Interviewer: How does a small protein grip a surface where acidic side chains, which prefer water, lie among oily aromatic rings? That is the problem at this site on a thioredoxin-like protein from Cyperoideae.

The target is: MGNSCWKSYDYDIDEELDYSGTNICVIKNKDNLEKIISESTNTNKMVVMNFNATWCEPCIAASRFYIESSKKYPYFLFVAVDIDDLDELASAYGVDATPTFFFLLGGTTIDTLVGAHKEQFEKKMEILARYVPS

The starting minibinder is: MSEEELIEEAKKRAEKILEKYPNAEPLHVSLTPRKKGGKRVRFLYRVREPNPYREGEYDEYEFYINAYWDDEKKEFVRVRRIIAVV

Designer: Every swap is in the binder, and the partners I name belong to the target. All structures and binding effects are computed, not measured. The best design so far serves as the template.

Interviewer: Characterise glutamine in place of Arg80 with leucine in place of Ala84.

Designer: Arg80, on strand four, hydrogen-bonds to Ser91 and the Val95 backbone; Ala84, in the tail, touches Pro58. Predicted binding is impaired. Gln80 only grazes Val95, while Leu84 meets Trp55 and Cys56. The lost hydrogen bonds may outweigh the new packing.

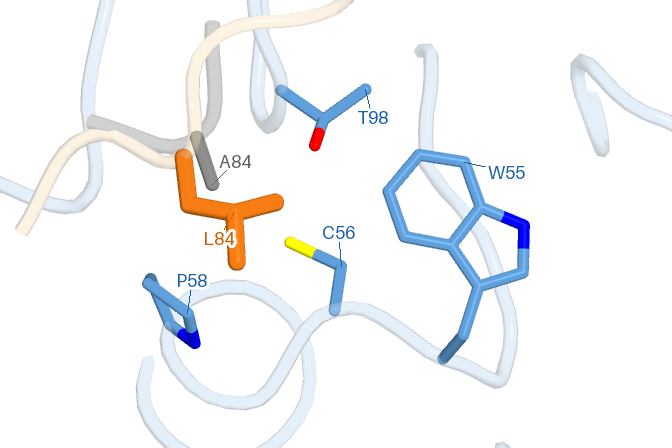
Leucine (orange) in place of Ala84 (gray), with target Trp55, Cys56 and Pro58 (blue). Dashes in these pictures mark polar contacts in a single prediction; a bond that most other predictions lack is treated as absent in the text.

Interviewer: Should I expect a boost from isoleucine in place of Leu31 and phenylalanine in place of Tyr64?

Designer: Leu31, on strand one, has no lasting partner; Tyr64, on strand three, rests against Trp55. No, expect no change. Ile31 stays unengaged and Phe64 keeps the contact, so the hydroxyl seems dispensable.

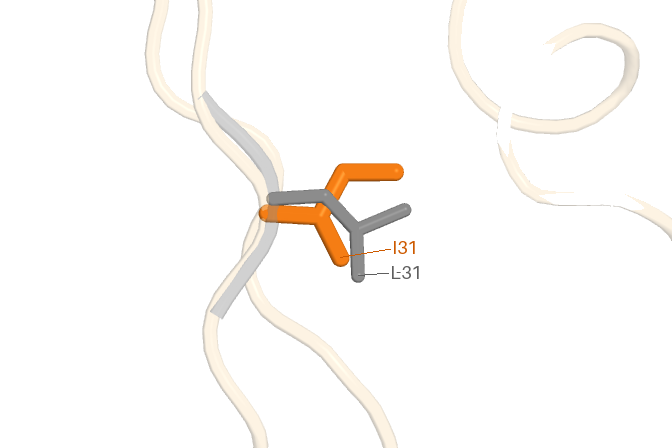
Isoleucine in place of Leu31, with the old binder laid onto the new pose.

Interviewer: Are lysine in place of Arg34 and proline in place of Arg78 likely to make it stickier?

Designer: Both arginines form salt bridges with Asp87; Arg34 also bonds to the Asp84 backbone. No, likely less sticky. No reliable pose emerges, though proline, lacking an amide hydrogen, may disturb strand four.

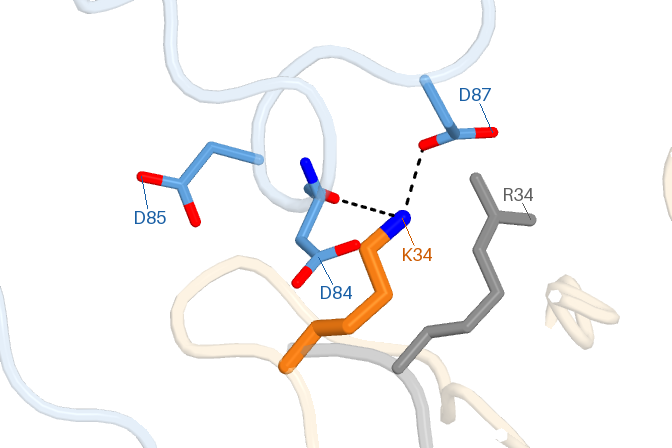
Lysine in place of Arg34, with target Asp84, Asp85 and Asp87.

Interviewer: Characterise aspartate in place of Glu3 with phenylalanine in place of Tyr64.

Designer: Glu3, in the first helix, has no regular partner; Tyr64 touches Trp55. Predicted binding improves, and both swaps enter the template. Phe64 keeps its contact, Asp3 and Leu31 reach Tyr9, and Thr32 bonds to the Asp12 backbone. Engaging the target's N-terminal stretch may explain the gain.

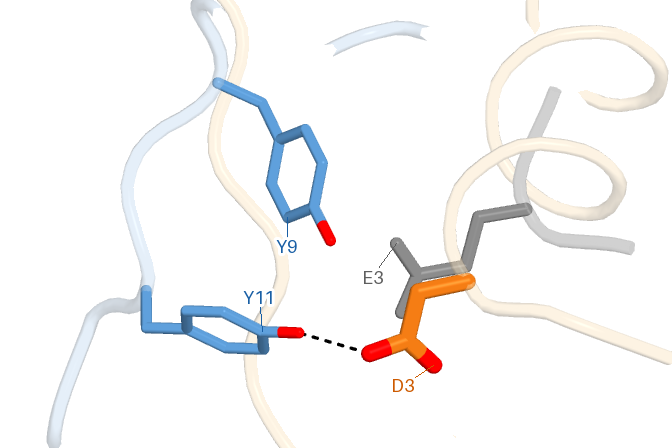
Aspartate in place of Glu3, with target Tyr9 and Tyr11.

Interviewer: Should tyrosine in place of Arg40 and leucine in place of Arg78 boost binding?

Designer: Arg40, on strand two, pairs with Asp14 and Asp84, and Arg78 with Asp87. No, expect a steep decline. The pose is uncertain, but removing two positive charges facing acids plausibly hurts.

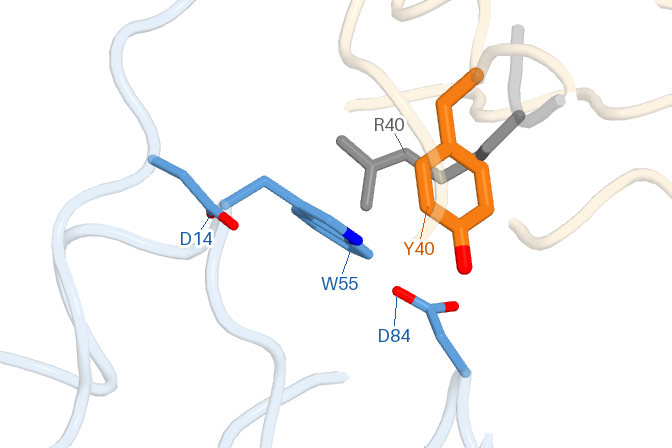
Tyrosine in place of Arg40, with target Asp14, Trp55 and Asp84.

Interviewer: Is it stickier with leucine in place of Ile82 and alanine in place of Val86?

Designer: Ile82, on strand four, contacts target Trp55 and Ile83; the terminal Val86 bonds through its backbone to His117. Yes, it is predicted to be stickier, and becomes the template. Leu82 keeps both partners and adds Asp96, while Ala86 only brushes the target. Leucine's branching may fit better, though neither swap is isolated.

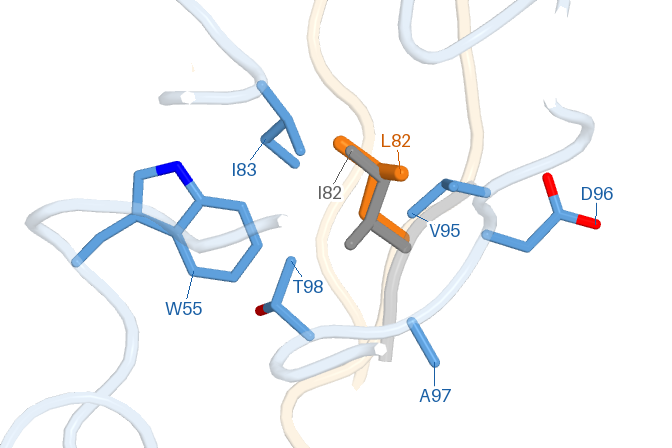
Leucine in place of Ile82, with target Trp55, Ile83 and Asp96.

Interviewer: Characterise isoleucine in place of both Val77 and Arg78.

Designer: Val77 grazes Asp87; Arg78 bridges to it and touches Glu88. Predicted binding is greatly impaired. Both isoleucines meet Glu88 and Ile78 still touches Asp87, but the salt bridge goes, as does binder Asn66's bond to Asp84. Two oily groups may suit these acids poorly.

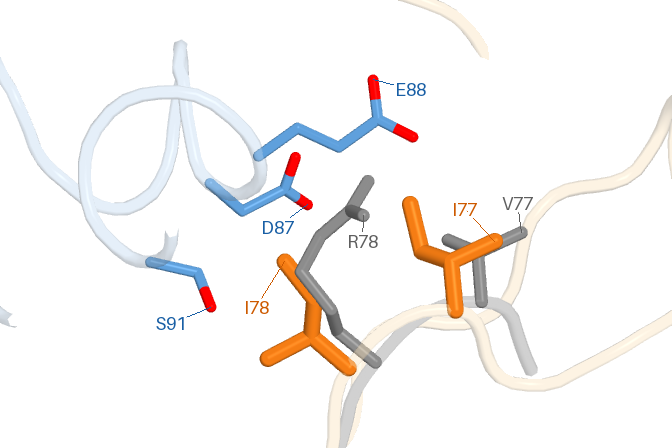
Isoleucines in place of Val77 and Arg78, with target Asp87, Glu88 and Ser91.

Interviewer: Should I expect a boost from threonine in place of both Val29 and Ile83?

Designer: Val29, on strand one, lies against Trp6 and Tyr9 and pairs backbones with Asp10. Binder Ile83 pairs backbones with Asp96 and Thr98 and touches Ala97. No, expect a decline. Thr29 disengages, and Thr83 keeps only the backbone bonds. Threonine may be too polar at one or both positions.

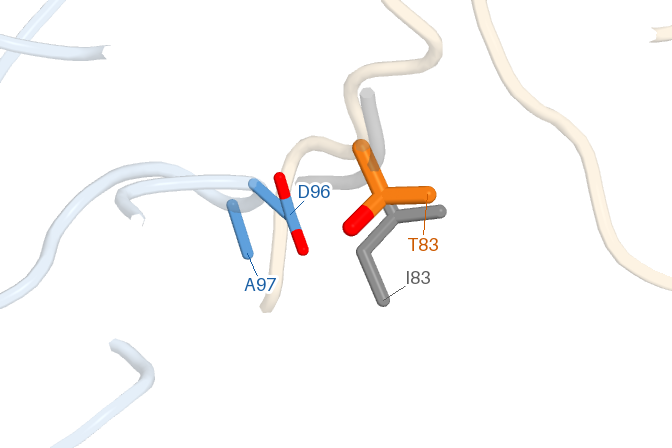
Threonine in place of Ile83, with target Asp96 and Ala97.

Interviewer: Would isoleucine in place of Leu31 and glutamine in place of Lys36 make it stickier?

Designer: Leu31 now touches Tyr11 and pairs backbones with Asp10 and Asp12; Lys36, in a loop, bridges to Asp87. No, predicted binding is about unchanged. Ile31 gains Tyr9 but loses the Asp12 bond, and Gln36 hydrogen-bonds to Asp87 and the Asp85 backbone. The trades may cancel.

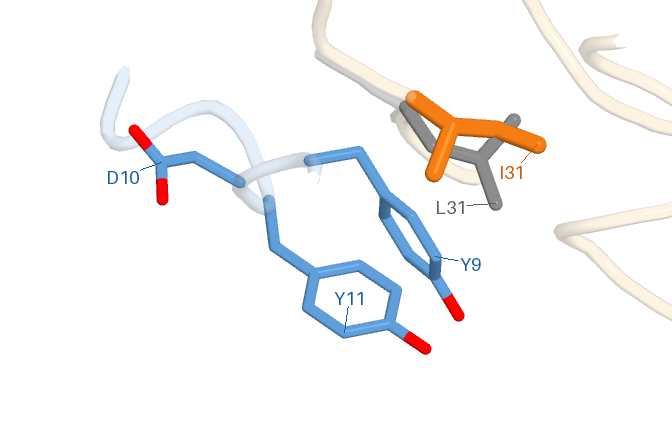
Isoleucine in place of Leu31, with target Tyr9, Asp10 and Tyr11.

Interviewer: Characterise valine in place of Arg42 with methionine in place of Tyr45.

Designer: On strand two, Arg42 bridges to Asp12 and leans on Trp55, while Tyr45 meets Trp6. Modelled binding is impaired. The binder shifts, putting Val42 against Tyr11 and Met45 against Met1. Losing the salt bridge or the tryptophan contacts could be responsible.

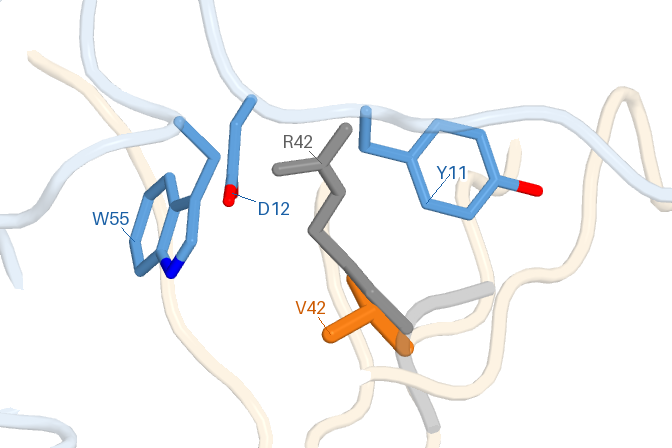
Valine in place of Arg42, with target Tyr11, Asp12 and Trp55.

Interviewer: Should glutamate in place of both Asp3 and Lys12 boost binding?

Designer: Asp3 touches Tyr9 and Tyr11, hydrogen-bonding to the latter; Lys12, on the same helix, has no stable partner. No, expect a decline. Glu3 keeps only Tyr11, and Glu12 stays free. Extra negative charge near an acidic target may contribute.

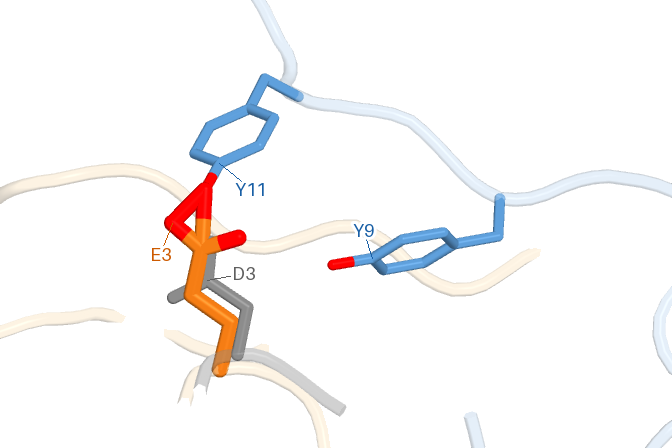
Glutamate in place of Asp3, with target Tyr9 and Tyr11.

Interviewer: Is it stickier with glycine in place of Arg78 and proline in place of Ile83?

Designer: Arg78 contacts Asp87 and Glu88; binder Ile83 pairs backbones with Asp96 and Thr98. No, it is predicted to be far less sticky. There is no trustworthy pose, but proline cannot donate a backbone hydrogen bond, and glycine may loosen the strand.

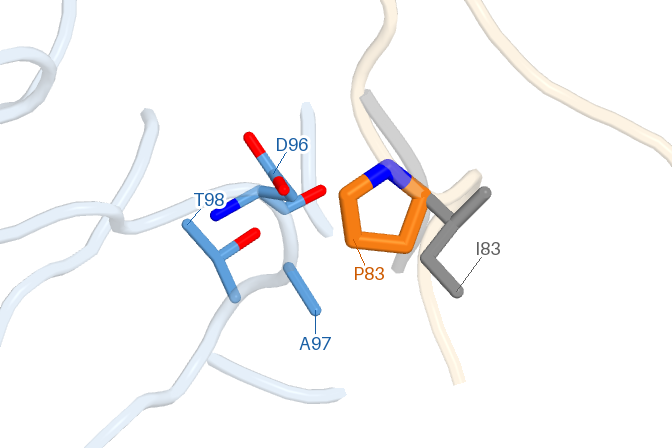
Proline in place of Ile83, laid onto the earlier pose, with target Asp96, Ala97 and Thr98.

Interviewer: Characterise isoleucine in place of Leu31 with alanine in place of Thr32.

Designer: Leu31 runs along Asp10, Tyr11 and Asp12; Thr32 touches Asp14. Predicted binding improves, giving a new template. Ile31 packs against Tyr9 and Tyr11 and keeps both backbone bonds, while Ala32 skims Asp12. Earlier Ile31 designs show no gain, so its smaller neighbour may matter.

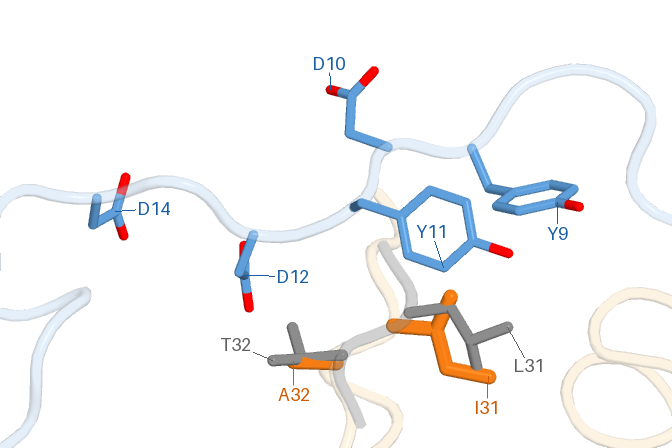
Isoleucine in place of Leu31 and alanine in place of Thr32, with target Tyr9, Tyr11, Asp12 and Asp14.

Interviewer: Should I expect a boost from glutamate in place of Arg78 and alanine in place of Arg81?

Designer: Arg78 bridges to Asp87; Arg81 hardly reaches Asp96. No, expect a decline. Glu78 merely brushes Asp87 and Ser91, and Ala81 remains marginal. Repulsion between acids is a likely cause.

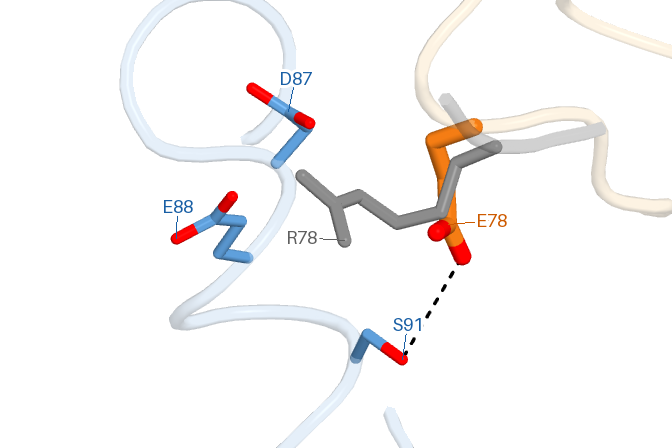
Glutamate in place of Arg78, with target Asp87, Glu88 and Ser91.

Interviewer: Would glutamine in place of Lys36 and glutamate in place of Tyr58 make it stickier?

Designer: Lys36 pairs with Asp87; Tyr58, on strand three, has no persistent contact. No, predicted binding stays about level. Gln36 bonds to the Lys28 backbone, perhaps offsetting the lost bridge, and Glu58 remains unengaged.

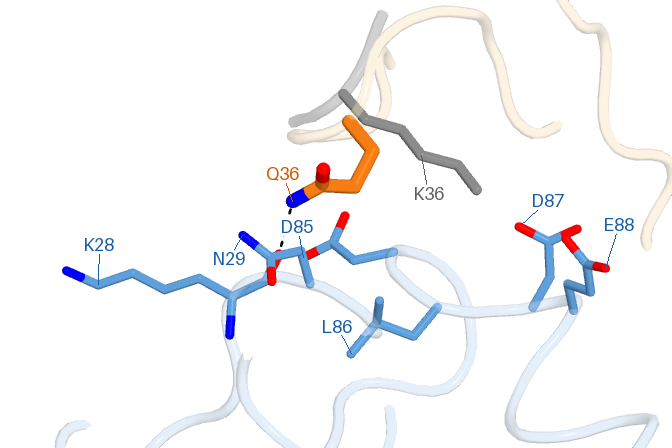
Glutamine in place of Lys36, with target Lys28, Asp85 and Asp87.

Interviewer: Characterise glutamine in place of Lys36 with isoleucine in place of Arg78.

Designer: Both old residues bridge to Asp87. Predicted binding is essentially unchanged. Gln36 bonds to the Asp85 backbone, and Ile78 rests on Glu88 and Ser91. Binder Lys73 gains a salt bridge to Glu88, and Arg80 a hydrogen bond to Ser91, which may compensate.

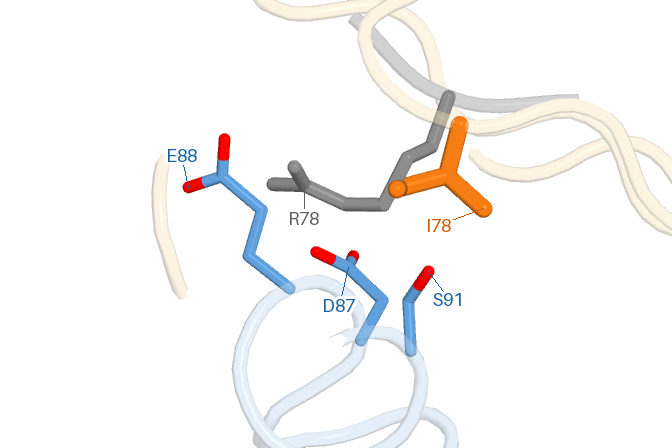
Isoleucine in place of Arg78, with target Asp87, Glu88 and Ser91.

Interviewer: Should threonine in place of Ile31 and tryptophan in place of Phe43 boost binding?

Designer: Ile31 holds the stretch from Tyr9 to Asp12; Phe43, on strand two, meets Trp6. No, expect a decline. Neither replacement keeps a steady contact, and binder Asp3 loses both tyrosines. Added polarity or bulk may unsettle this aromatic patch.

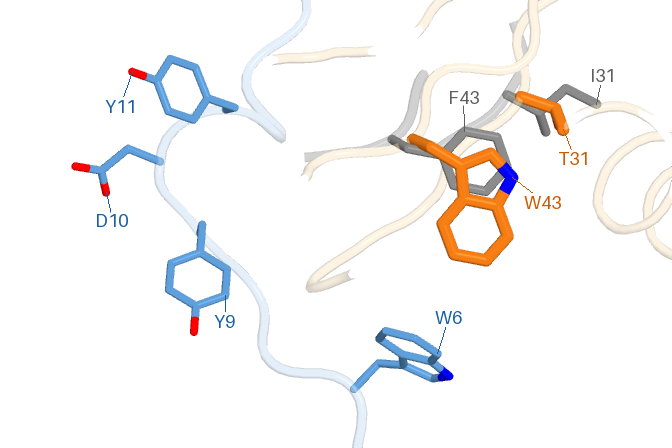
Threonine in place of Ile31 and tryptophan in place of Phe43, with target Trp6, Tyr9 and Tyr11.

Interviewer: Is it stickier with tyrosine in place of both Arg40 and Ala84?

Designer: Arg40 now bridges to Asp12 and Asp84; Ala84 sits against Cys56 and Pro58. No, it is predicted to be much less sticky. Tyr40 touches Asp84 without either bridge, and Tyr84 adds Trp55. Lost charge, crowding in the tail, or both could explain it.

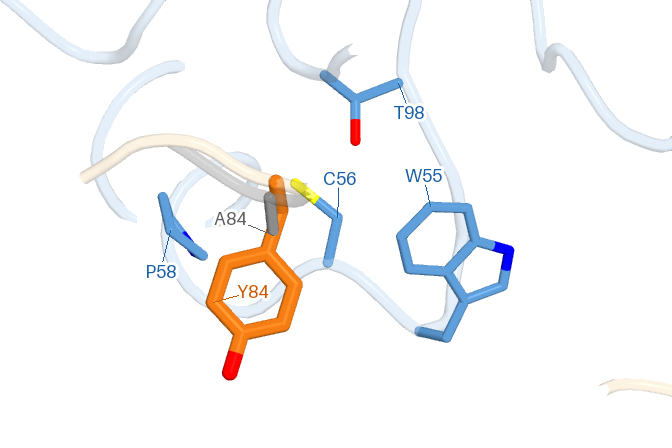
Tyrosine in place of Ala84, with target Trp55, Cys56 and Pro58.

Interviewer: Which design comes out best?

Designer: The one carrying Asp3, Ile31, Ala32, Phe64, Leu82 and Ala86. Its predicted binding is far better than the start's, and its interface is modelled with confidence.

Its sequence is: MSDEELIEEAKKRAEKILEKYPNAEPLHVSIAPRKKGGKRVRFLYRVREPNPYREGEYDEYEFFINAYWDDEKKEFVRVRRLIAVA

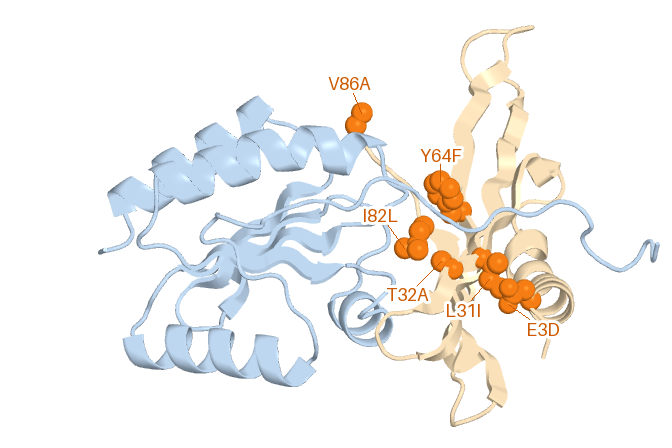
The final complex, with the target pale blue, the binder pale orange and the changed side chains as orange spheres.

Interviewer: What does this target want from a binder?

Designer: The predictions favor backbone pairing at two edges: binder residues 29 and 31 with target Asp10 and Asp12, and binder residues 83 and 85 with target Asp96, Thr98 and Ala116. They favor hydrophobic Val29, Ile31 and Phe43 against the target's N-terminal aromatics, with short Asp3 and Ala32 nearby, and Phe64 and Leu82 against Trp55. Arginines at 34, 40, 42 and 78 match the target's acids, and Arg80 reaches the Val95 backbone, although the charges at 36 and 78 appear replaceable when other contacts compensate.

Because the swaps come in pairs, individual blame is uncertain. Still, the predictions argue against proline at 78 or 83, threonine at the hydrophobic pairing positions, an acid at 78, bulk at 84, and giving up the charge at 40 or 42.